The surface covered by this nanobody lay on a conserved domain protein from Streptococcus parauberis. It was a stretch of helix with neighbouring loops, where hydrophobic side chains sat beside charged and polar ones.

Target sequence: MKREKIPSQLVESIGWENEIVEIQFLNGYIHRFQDIPKIYFDELMLNITDEKIHDFATNNAGSRVRKERR

Starting nanobody: QVQLVESGGGLVQAGGSLRLSCAASGSILRIKLGGWYRQAPGKERELVAAITSSGSTDYADSVKGRFTISRDNAKNTVYLQMNSLKPEDTAVYYCNFFIRVRRGGILINRQYWGKGTPVTVSS

Predicted structure:
Amino acid sequence: MKREKIPSQLVESIGWENEIVEIQFLNGYIHRFQDIPKIYFDELMLNITDEKIHDFATNNAGSRVRKERR
Amino acid sequence: QVQLVESGGGLVQAGGSLRLSCAASGSILRIKLGGWYRQAPGKERELVAAITSSGSTDYADSVKGRFTISRDNAKNTVYLQMNSLKPEDTAVYYCNFFIRVRRGGILINRQYWGKGTPVTVSS
Repeated sequence: MKREKIPSQLVESIGWENEIVEIQFLNGYIHRFQDIPKIYFDELMLNITDEKIHDFATNNAGSRVRKERR
Repeated sequence: QVQLVESGGGLVQAGGSLRLSCAASGSILRIKLGGWYRQAPGKERELVAAITSSGSTDYADSVKGRFTISRDNAKNTVYLQMNSLKPEDTAVYYCNFFIRVRRGGILINRQYWGKGTPVTVSS
């Protein structure tokens, strides 16, 4: 999945593909959220803030994927 | 079968106002997220305003304070009030709804696009 870098103190990048959102945190962990339509991702990225990311993660069922090495 | 019907576009002079409407027809239960995108020639389509089922709204910086998104759940309609229009707002405006619908006796969520309504703001 291609992810866009964002100006955040918690998150390195966020991406969307095939109704999946991946959030890559600065600590290297990736959280994956399924069944996310494009408009939800576009709304998230619209004036993105750490508060919006927190609200997104709270309102959507997600899973932590293992930390990507290197 | 669900269709989105847009109206309210056209030609307007800078400083003017337009109100776009997007109505969902057919058997729907609710609009979970509604939004307006726009696409100017040679540019990518961008989300300019969105409204949730709870009524929370969000706007692109380029339209904040000038555009207002709203919804009428009884009419399954989302509106975009565009004030203080600038030539830079010239684009085709598309509504997009994420809608809970009944299909084949089951409930599903689906995304629908309008056909687009042109807005031209002359200087």

Numbering runs sequentially along each chain, without an antibody scheme. All structures were computed, and every statement about binding is a prediction from a modelled interface, not a measurement. The starting nanobody, which had no reliable modelled position on the target, was the first running best. Mutations were all in the binder and were carried forward only when a variant outranked the running best.

One would expect the L33I, G34Y, G35I variant, compared with the running best, to bind the target more weakly. It changed consecutive residues in CDR1, the first binding loop. Replacing two glycines adds bulk and restricts the backbone, which may have been unfavourable, but neither design docked convincingly enough to tell.

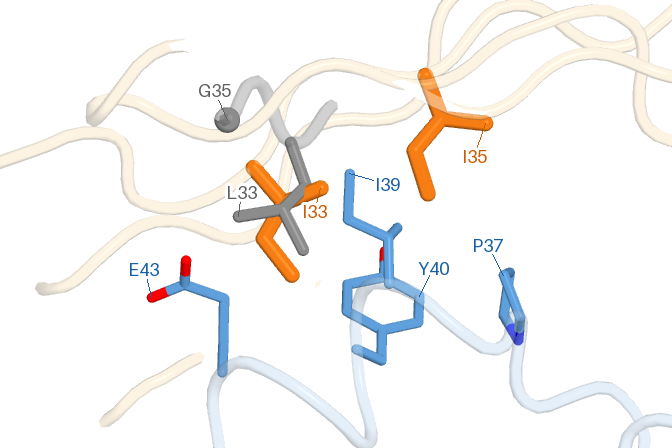
L33I and G35I near target Pro37, Ile39, Tyr40 and Glu43, with old side chains gray, new ones orange and target residues blue. Only one of the repeated predictions is pictured each time, with dashes for its possible hydrogen bonds; only those that persist from model to model count as bonds in the text.

Carrying G34A, G35Q, Y59L and N96E, the binder was predicted to attach less firmly. The mutations enlarged both CDR1 glycines, removed an aromatic ring from CDR2 and put an acid into CDR3. The binder's position stayed uncertain, so no contact explained the loss.

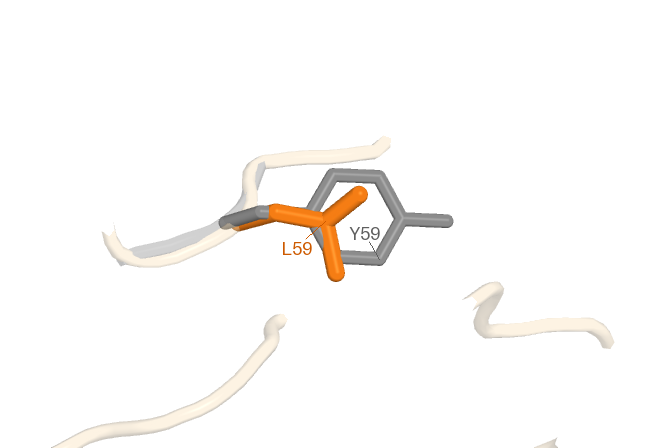
Y59L, with the old binder laid onto the new pose and no target residue close enough to draw.

The G35K, D58Q, Y59K, F98W variant showed reduced predicted binding. Two added lysines and a lost aspartate made the binder more positive, while the ring at CDR3 position 98 grew. Without a dependable pose, the effects of charge and size could not be separated.

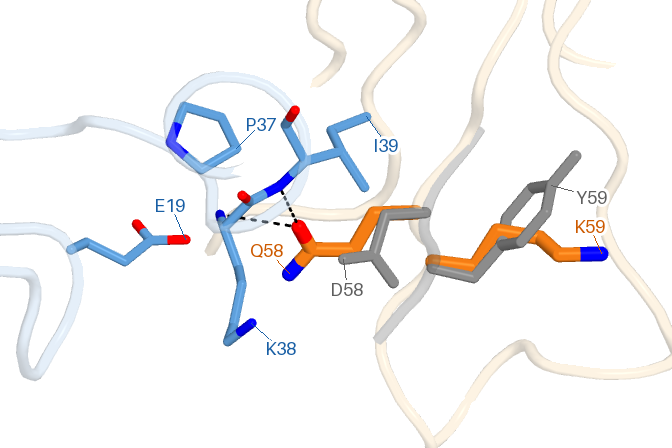
D58Q and Y59K with target Glu19, Pro37, Lys38 and Ile39, the old binder laid onto the new pose.

Together, K32W, Y59V, F98W and Q111E appeared to impair binding in the model. Tryptophans in CDR1 and CDR3 offered broad faces for packing, but this combination, with its smaller CDR2 residue and extra acid, produced no credible interface.

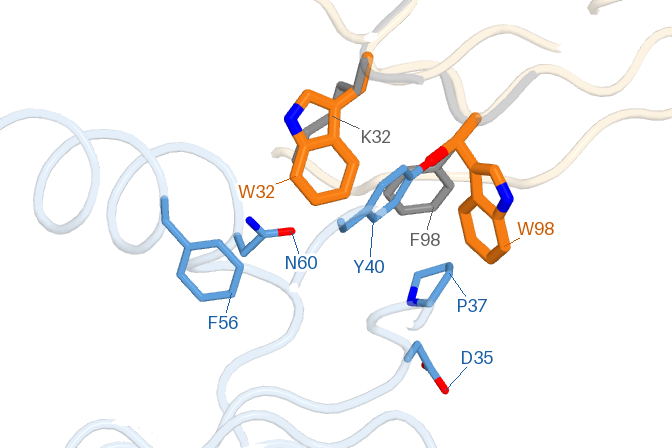
F98W and K32W with target Asp35, Pro37, Tyr40, Phe56 and Asn60, the old binder laid onto the new pose.

The L33N, D58V, F98I variant would be expected to bind more weakly than the running best. It made a hydrophobic CDR1 residue polar, made a charged CDR2 residue hydrophobic and removed a CDR3 ring. Again there were no trustworthy contacts to compare.

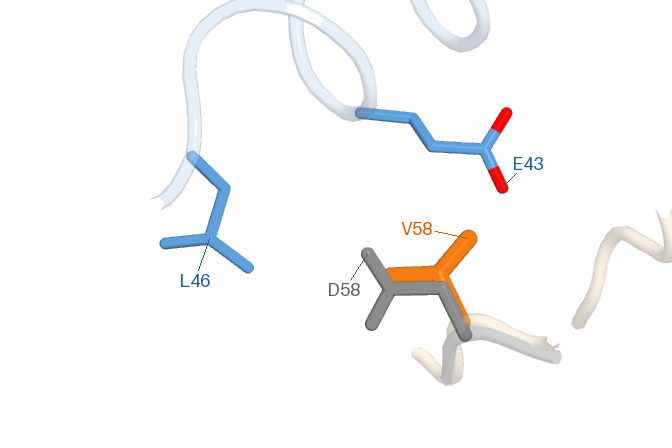
D58V with target Glu43 and Leu46, the old binder laid onto the new pose.

With L33D and F98E, the binder was predicted to hold the target less firmly. Both mutations replaced hydrophobic side chains with carboxylates, which are costly to bury. That is a plausible reason, although the unresolved docking could not confirm it.

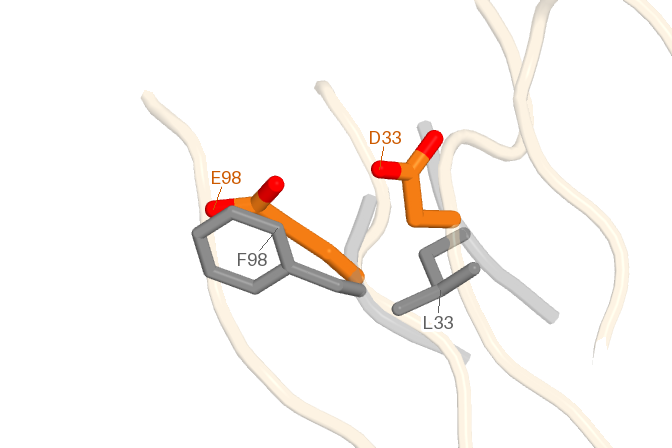
L33D and F98E, with the old binder laid onto the new pose and no target residue within drawing range.

The L33M, Y59I, F98R variant showed weaker computed binding. Methionine kept position 33 hydrophobic while making it more flexible, and aromatic rings gave way to isoleucine in CDR2 and charged arginine in CDR3. No clear pose emerged to single out any of them.

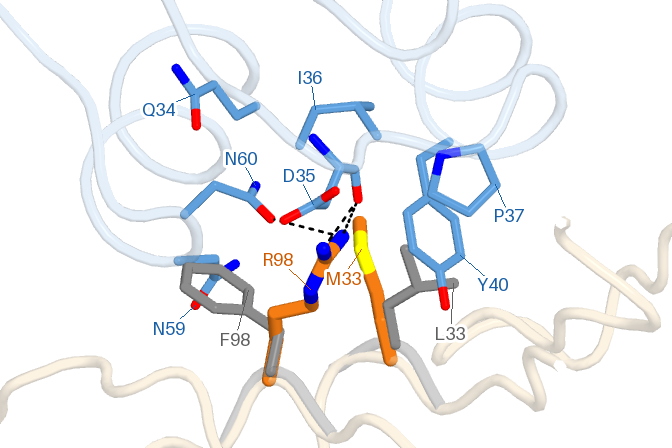
F98R and L33M with target residues including Asp35, Pro37 and Tyr40, the old binder laid onto the new pose.

S56H and D58N appeared to have little effect on predicted binding. These CDR2 mutations added an imidazole ring and turned an acid into an amide of similar shape. The pose remained uncertain, and the starting design stayed the running best.

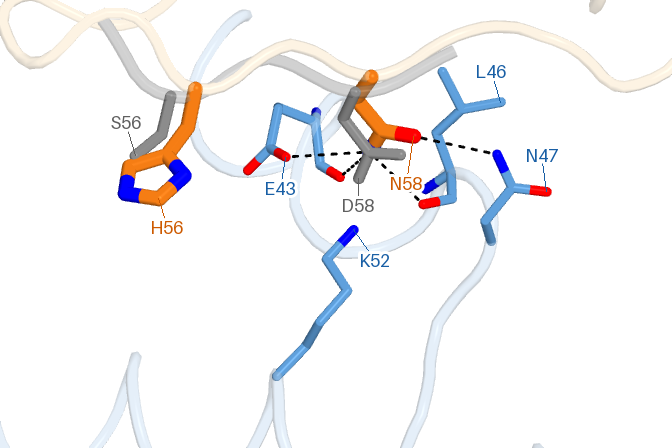
D58N and S56H near target Glu43, Leu46, Asn47 and Lys52.

One would expect the N96H, F98V variant to bind more weakly than the running best. Within CDR3, position 96 gained a ring and position 98 lost one. Valine offers less packing surface than phenylalanine, but no reliable contacts showed whether that mattered.

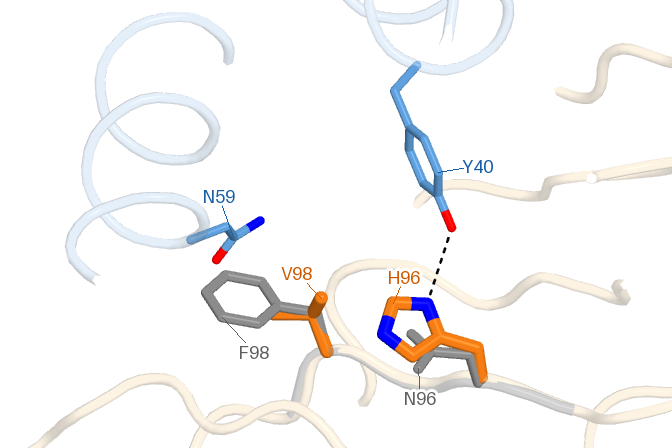
F98V and N96H with target Tyr40 and Asn59, the old binder laid onto the new pose.

Carrying A50R, Y59T, N96K and F98S, the binder was expected to attach less firmly. CDR2 and CDR3 each gained a long, positive side chain and exchanged an aromatic residue for a small hydroxyl-bearing one. This more polar surface found no definite place on the target.

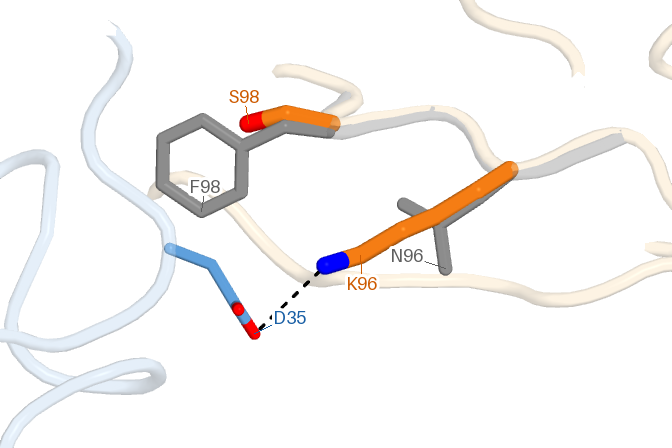
F98S and N96K with target Asp35, the old binder laid onto the new pose.

The N96Y, Q111F variant showed reduced binding in the model. Aromatic rings replaced amides at both ends of CDR3. Such rings help only where they meet a complementary surface, and the uncertain docking gave no evidence of one.

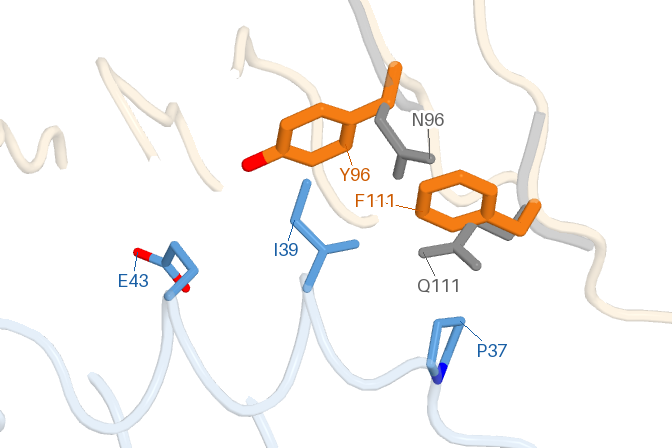
Q111F and N96Y with target Pro37, Ile39 and Glu43, the old binder laid onto the new pose.

K32M, G34H and Q111D together appeared to weaken predicted binding. CDR1 lost a positive charge and gained a ring in place of glycine, while CDR3 gained an acid. The structures were too doubtful to explain the result.

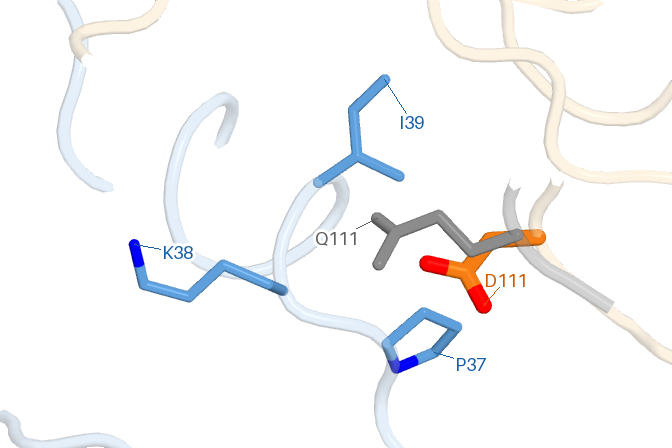
Q111D near target Pro37, Lys38 and Ile39.

The K32V, Q111R variant would be expected to bind less tightly than the running best. It effectively moved a positive charge from CDR1 to CDR3, without settling the pose. Both acids and a base at position 111 had now appeared in losing variants, always alongside other mutations.

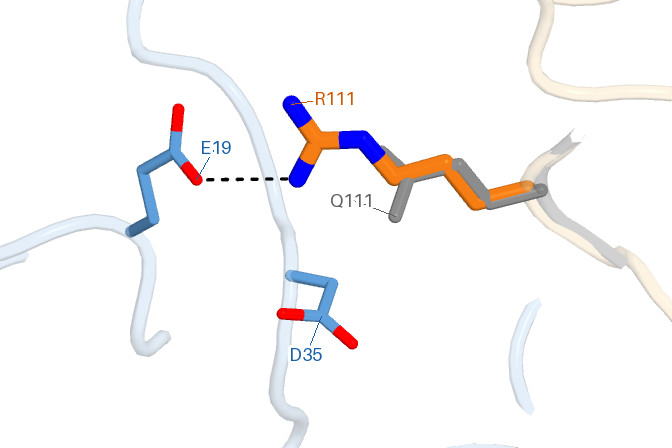
Q111R with target Glu19 and Asp35, the old binder laid onto the new pose.

With L33V and F98T, the binder was predicted to attach less firmly. Both positions received shorter side chains that branch close to the backbone. Lost hydrophobic reach may have contributed, though no dependable interface was available to test the idea.

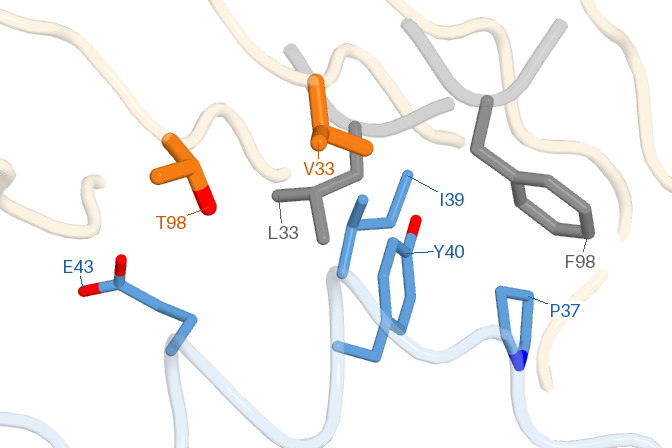
L33V and F98T near target Pro37, Ile39, Tyr40 and Glu43.

The L33T, A50P, Y59V variant showed poorer predicted binding. It shortened the side chains at positions 33 and 59 and introduced proline, which removes a backbone hydrogen-bond donor, at the start of CDR2. Its placement on the target remained ambiguous.

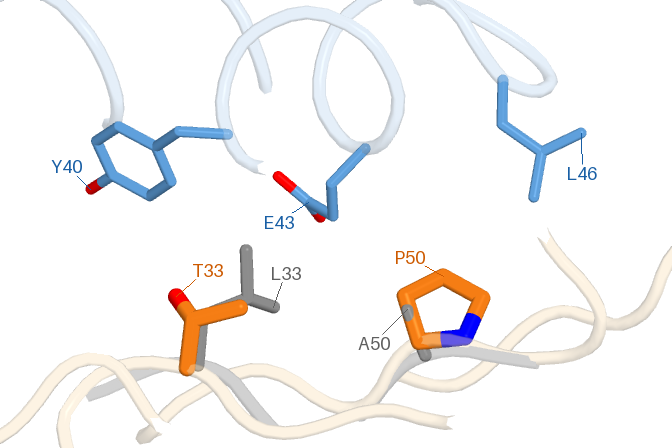
L33T and A50P with target Tyr40, Glu43 and Leu46, the old binder laid onto the new pose.

G34L and A50S appeared to impair modelled binding. The first added hydrophobic bulk to CDR1 and the second a hydroxyl to CDR2. No reliable contacts accounted for the decline, and the starting sequence was still the running best.

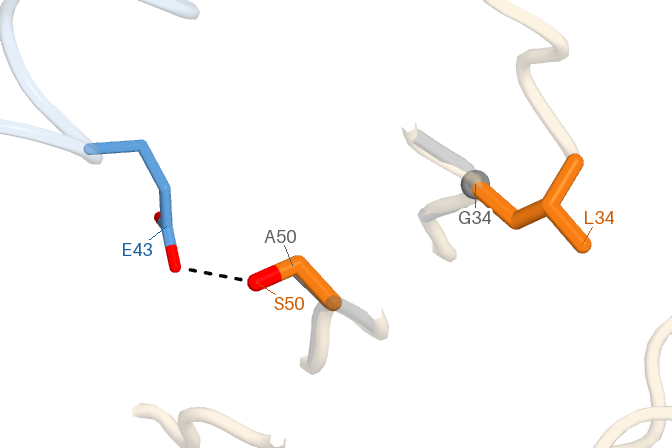
A50S and G34L with target Glu43, the old binder laid onto the new pose.

One would expect the L33M, S56H, Y59N, F98W variant, compared with the running best, to bind the target more tightly. Where there had been no credible pose, there was now a defined interface. The binder's Met33 in CDR1 packed against target Ile39, Tyr40 and Glu43, and its Trp98 in CDR3 lay against target Pro37 and Tyr40. A flexible methionine and a broad indole ring plausibly suited this largely hydrophobic patch. In CDR2, Asn59 hydrogen-bonded through its backbone to target Asn47, while His56 only grazed target Glu43.

No single mutation could take the credit. L33M and F98W had each appeared in losing variants, and S56H in a neutral one, so the gain may have needed the combination or depended on the newly tried Y59N. All four were carried forward.

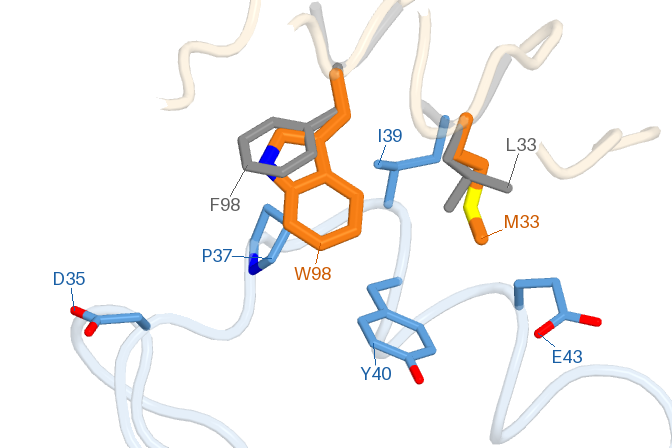
L33M and F98W near target Asp35, Pro37, Ile39, Tyr40 and Glu43.

Carrying G34A and D58N as well, the binder was predicted to attach more firmly. In CDR2, Asp58 had packed against target Glu43 and Leu46, hydrogen-bonded to Asn47 and formed a salt bridge with Lys52, but it had also held its negative charge close to Glu43. Asn58 gave up the salt bridge while keeping the packing and the bond to Asn47. It added hydrogen bonds to the Glu43 side chain and to the backbone of Glu43 and Leu46. An amide can donate hydrogen bonds where a carboxylate cannot, so relief of repulsion and better pairing probably outweighed the lost bridge.

In CDR1, Ala34 brushed target Ile39 as lightly as glycine had, and elsewhere the binder's Gln111 gained a hydrogen bond to the Ile39 backbone. Neither mutation was isolated, and D58N had brought no gain when paired with S56H in the starting design, suggesting that it needed an established interface. Both mutations were kept.

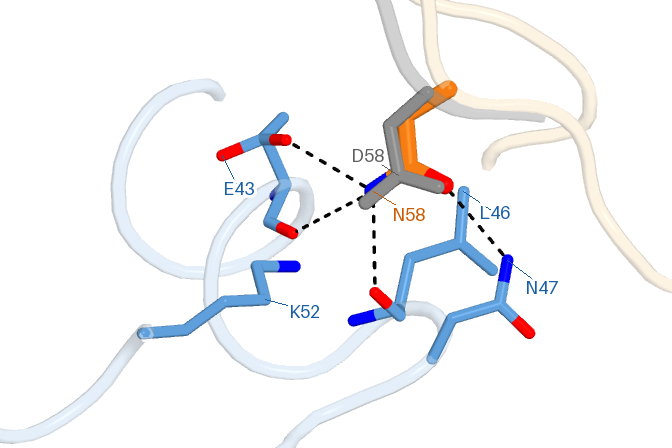
D58N near target Glu43, Leu46, Asn47 and Lys52.

The R30S, I108V, Q111T variant showed improved predicted binding and became the running best. Neither position 30 in CDR1 nor position 108 in CDR3 made steady contact with the target, before or after. Thr111 still packed against target Pro37 but lost the hydrogen bond that glutamine had made to the Ile39 backbone. The contacts therefore did not explain the gain, which may have come indirectly through loop shape or charge.

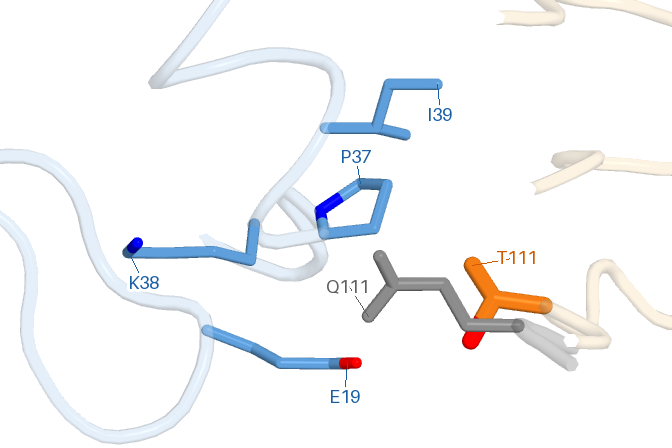
Q111T near target Glu19, Pro37, Lys38 and Ile39.

This last variant was the overall best, with a confidently modelled interface and far better predicted binding than the start. It carried R30S, L33M, G34A, S56H, D58N, Y59N, F98W, I108V and Q111T.

Final nanobody: QVQLVESGGGLVQAGGSLRLSCAASGSILSIKMAGWYRQAPGKERELVAAITSSGHTNNADSVKGRFTISRDNAKNTVYLQMNSLKPEDTAVYYCNFWIRVRRGGILVNRTYWGKGTPVTVSS

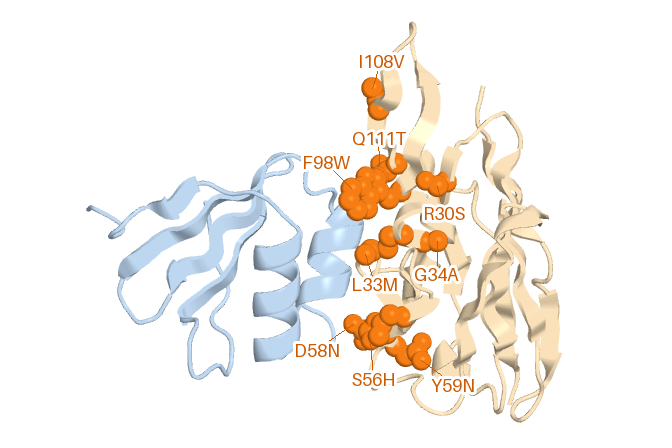
The final complex, with the target pale blue, the binder pale orange and side chains that differ from the start as orange spheres.

The predictions favored a binder that covered target Pro37, Ile39 and Tyr40 with a flexible hydrophobic side chain at position 33 and a large aromatic at 98, as Met33 and Trp98 did. Beside them, the binder's uncharged Thr111 packed on Pro37 and its Asn96 on Ile39. Other unchanged residues mattered to the modelled interface too. Framework Tyr37 packed on target Ile39 and Asp42 and hydrogen-bonded to Asp42, framework Leu47 lay against Asp42, Glu43 and Leu46, and the small Ala50 of CDR2 met Glu43.

Around target Glu43, Leu46 and Asn47, the predictions favored a neutral amide at binder position 58, supported by a backbone hydrogen bond from position 59. They argued against an acid facing Glu43, even one that reached Lys52. Variants with short or charged residues at 33 or 98, bulky ones at 34, or replacements at 35, 50 or 96 all fared worse. Those are tentative warnings, since each came from combined mutations in a binder without a reliable pose.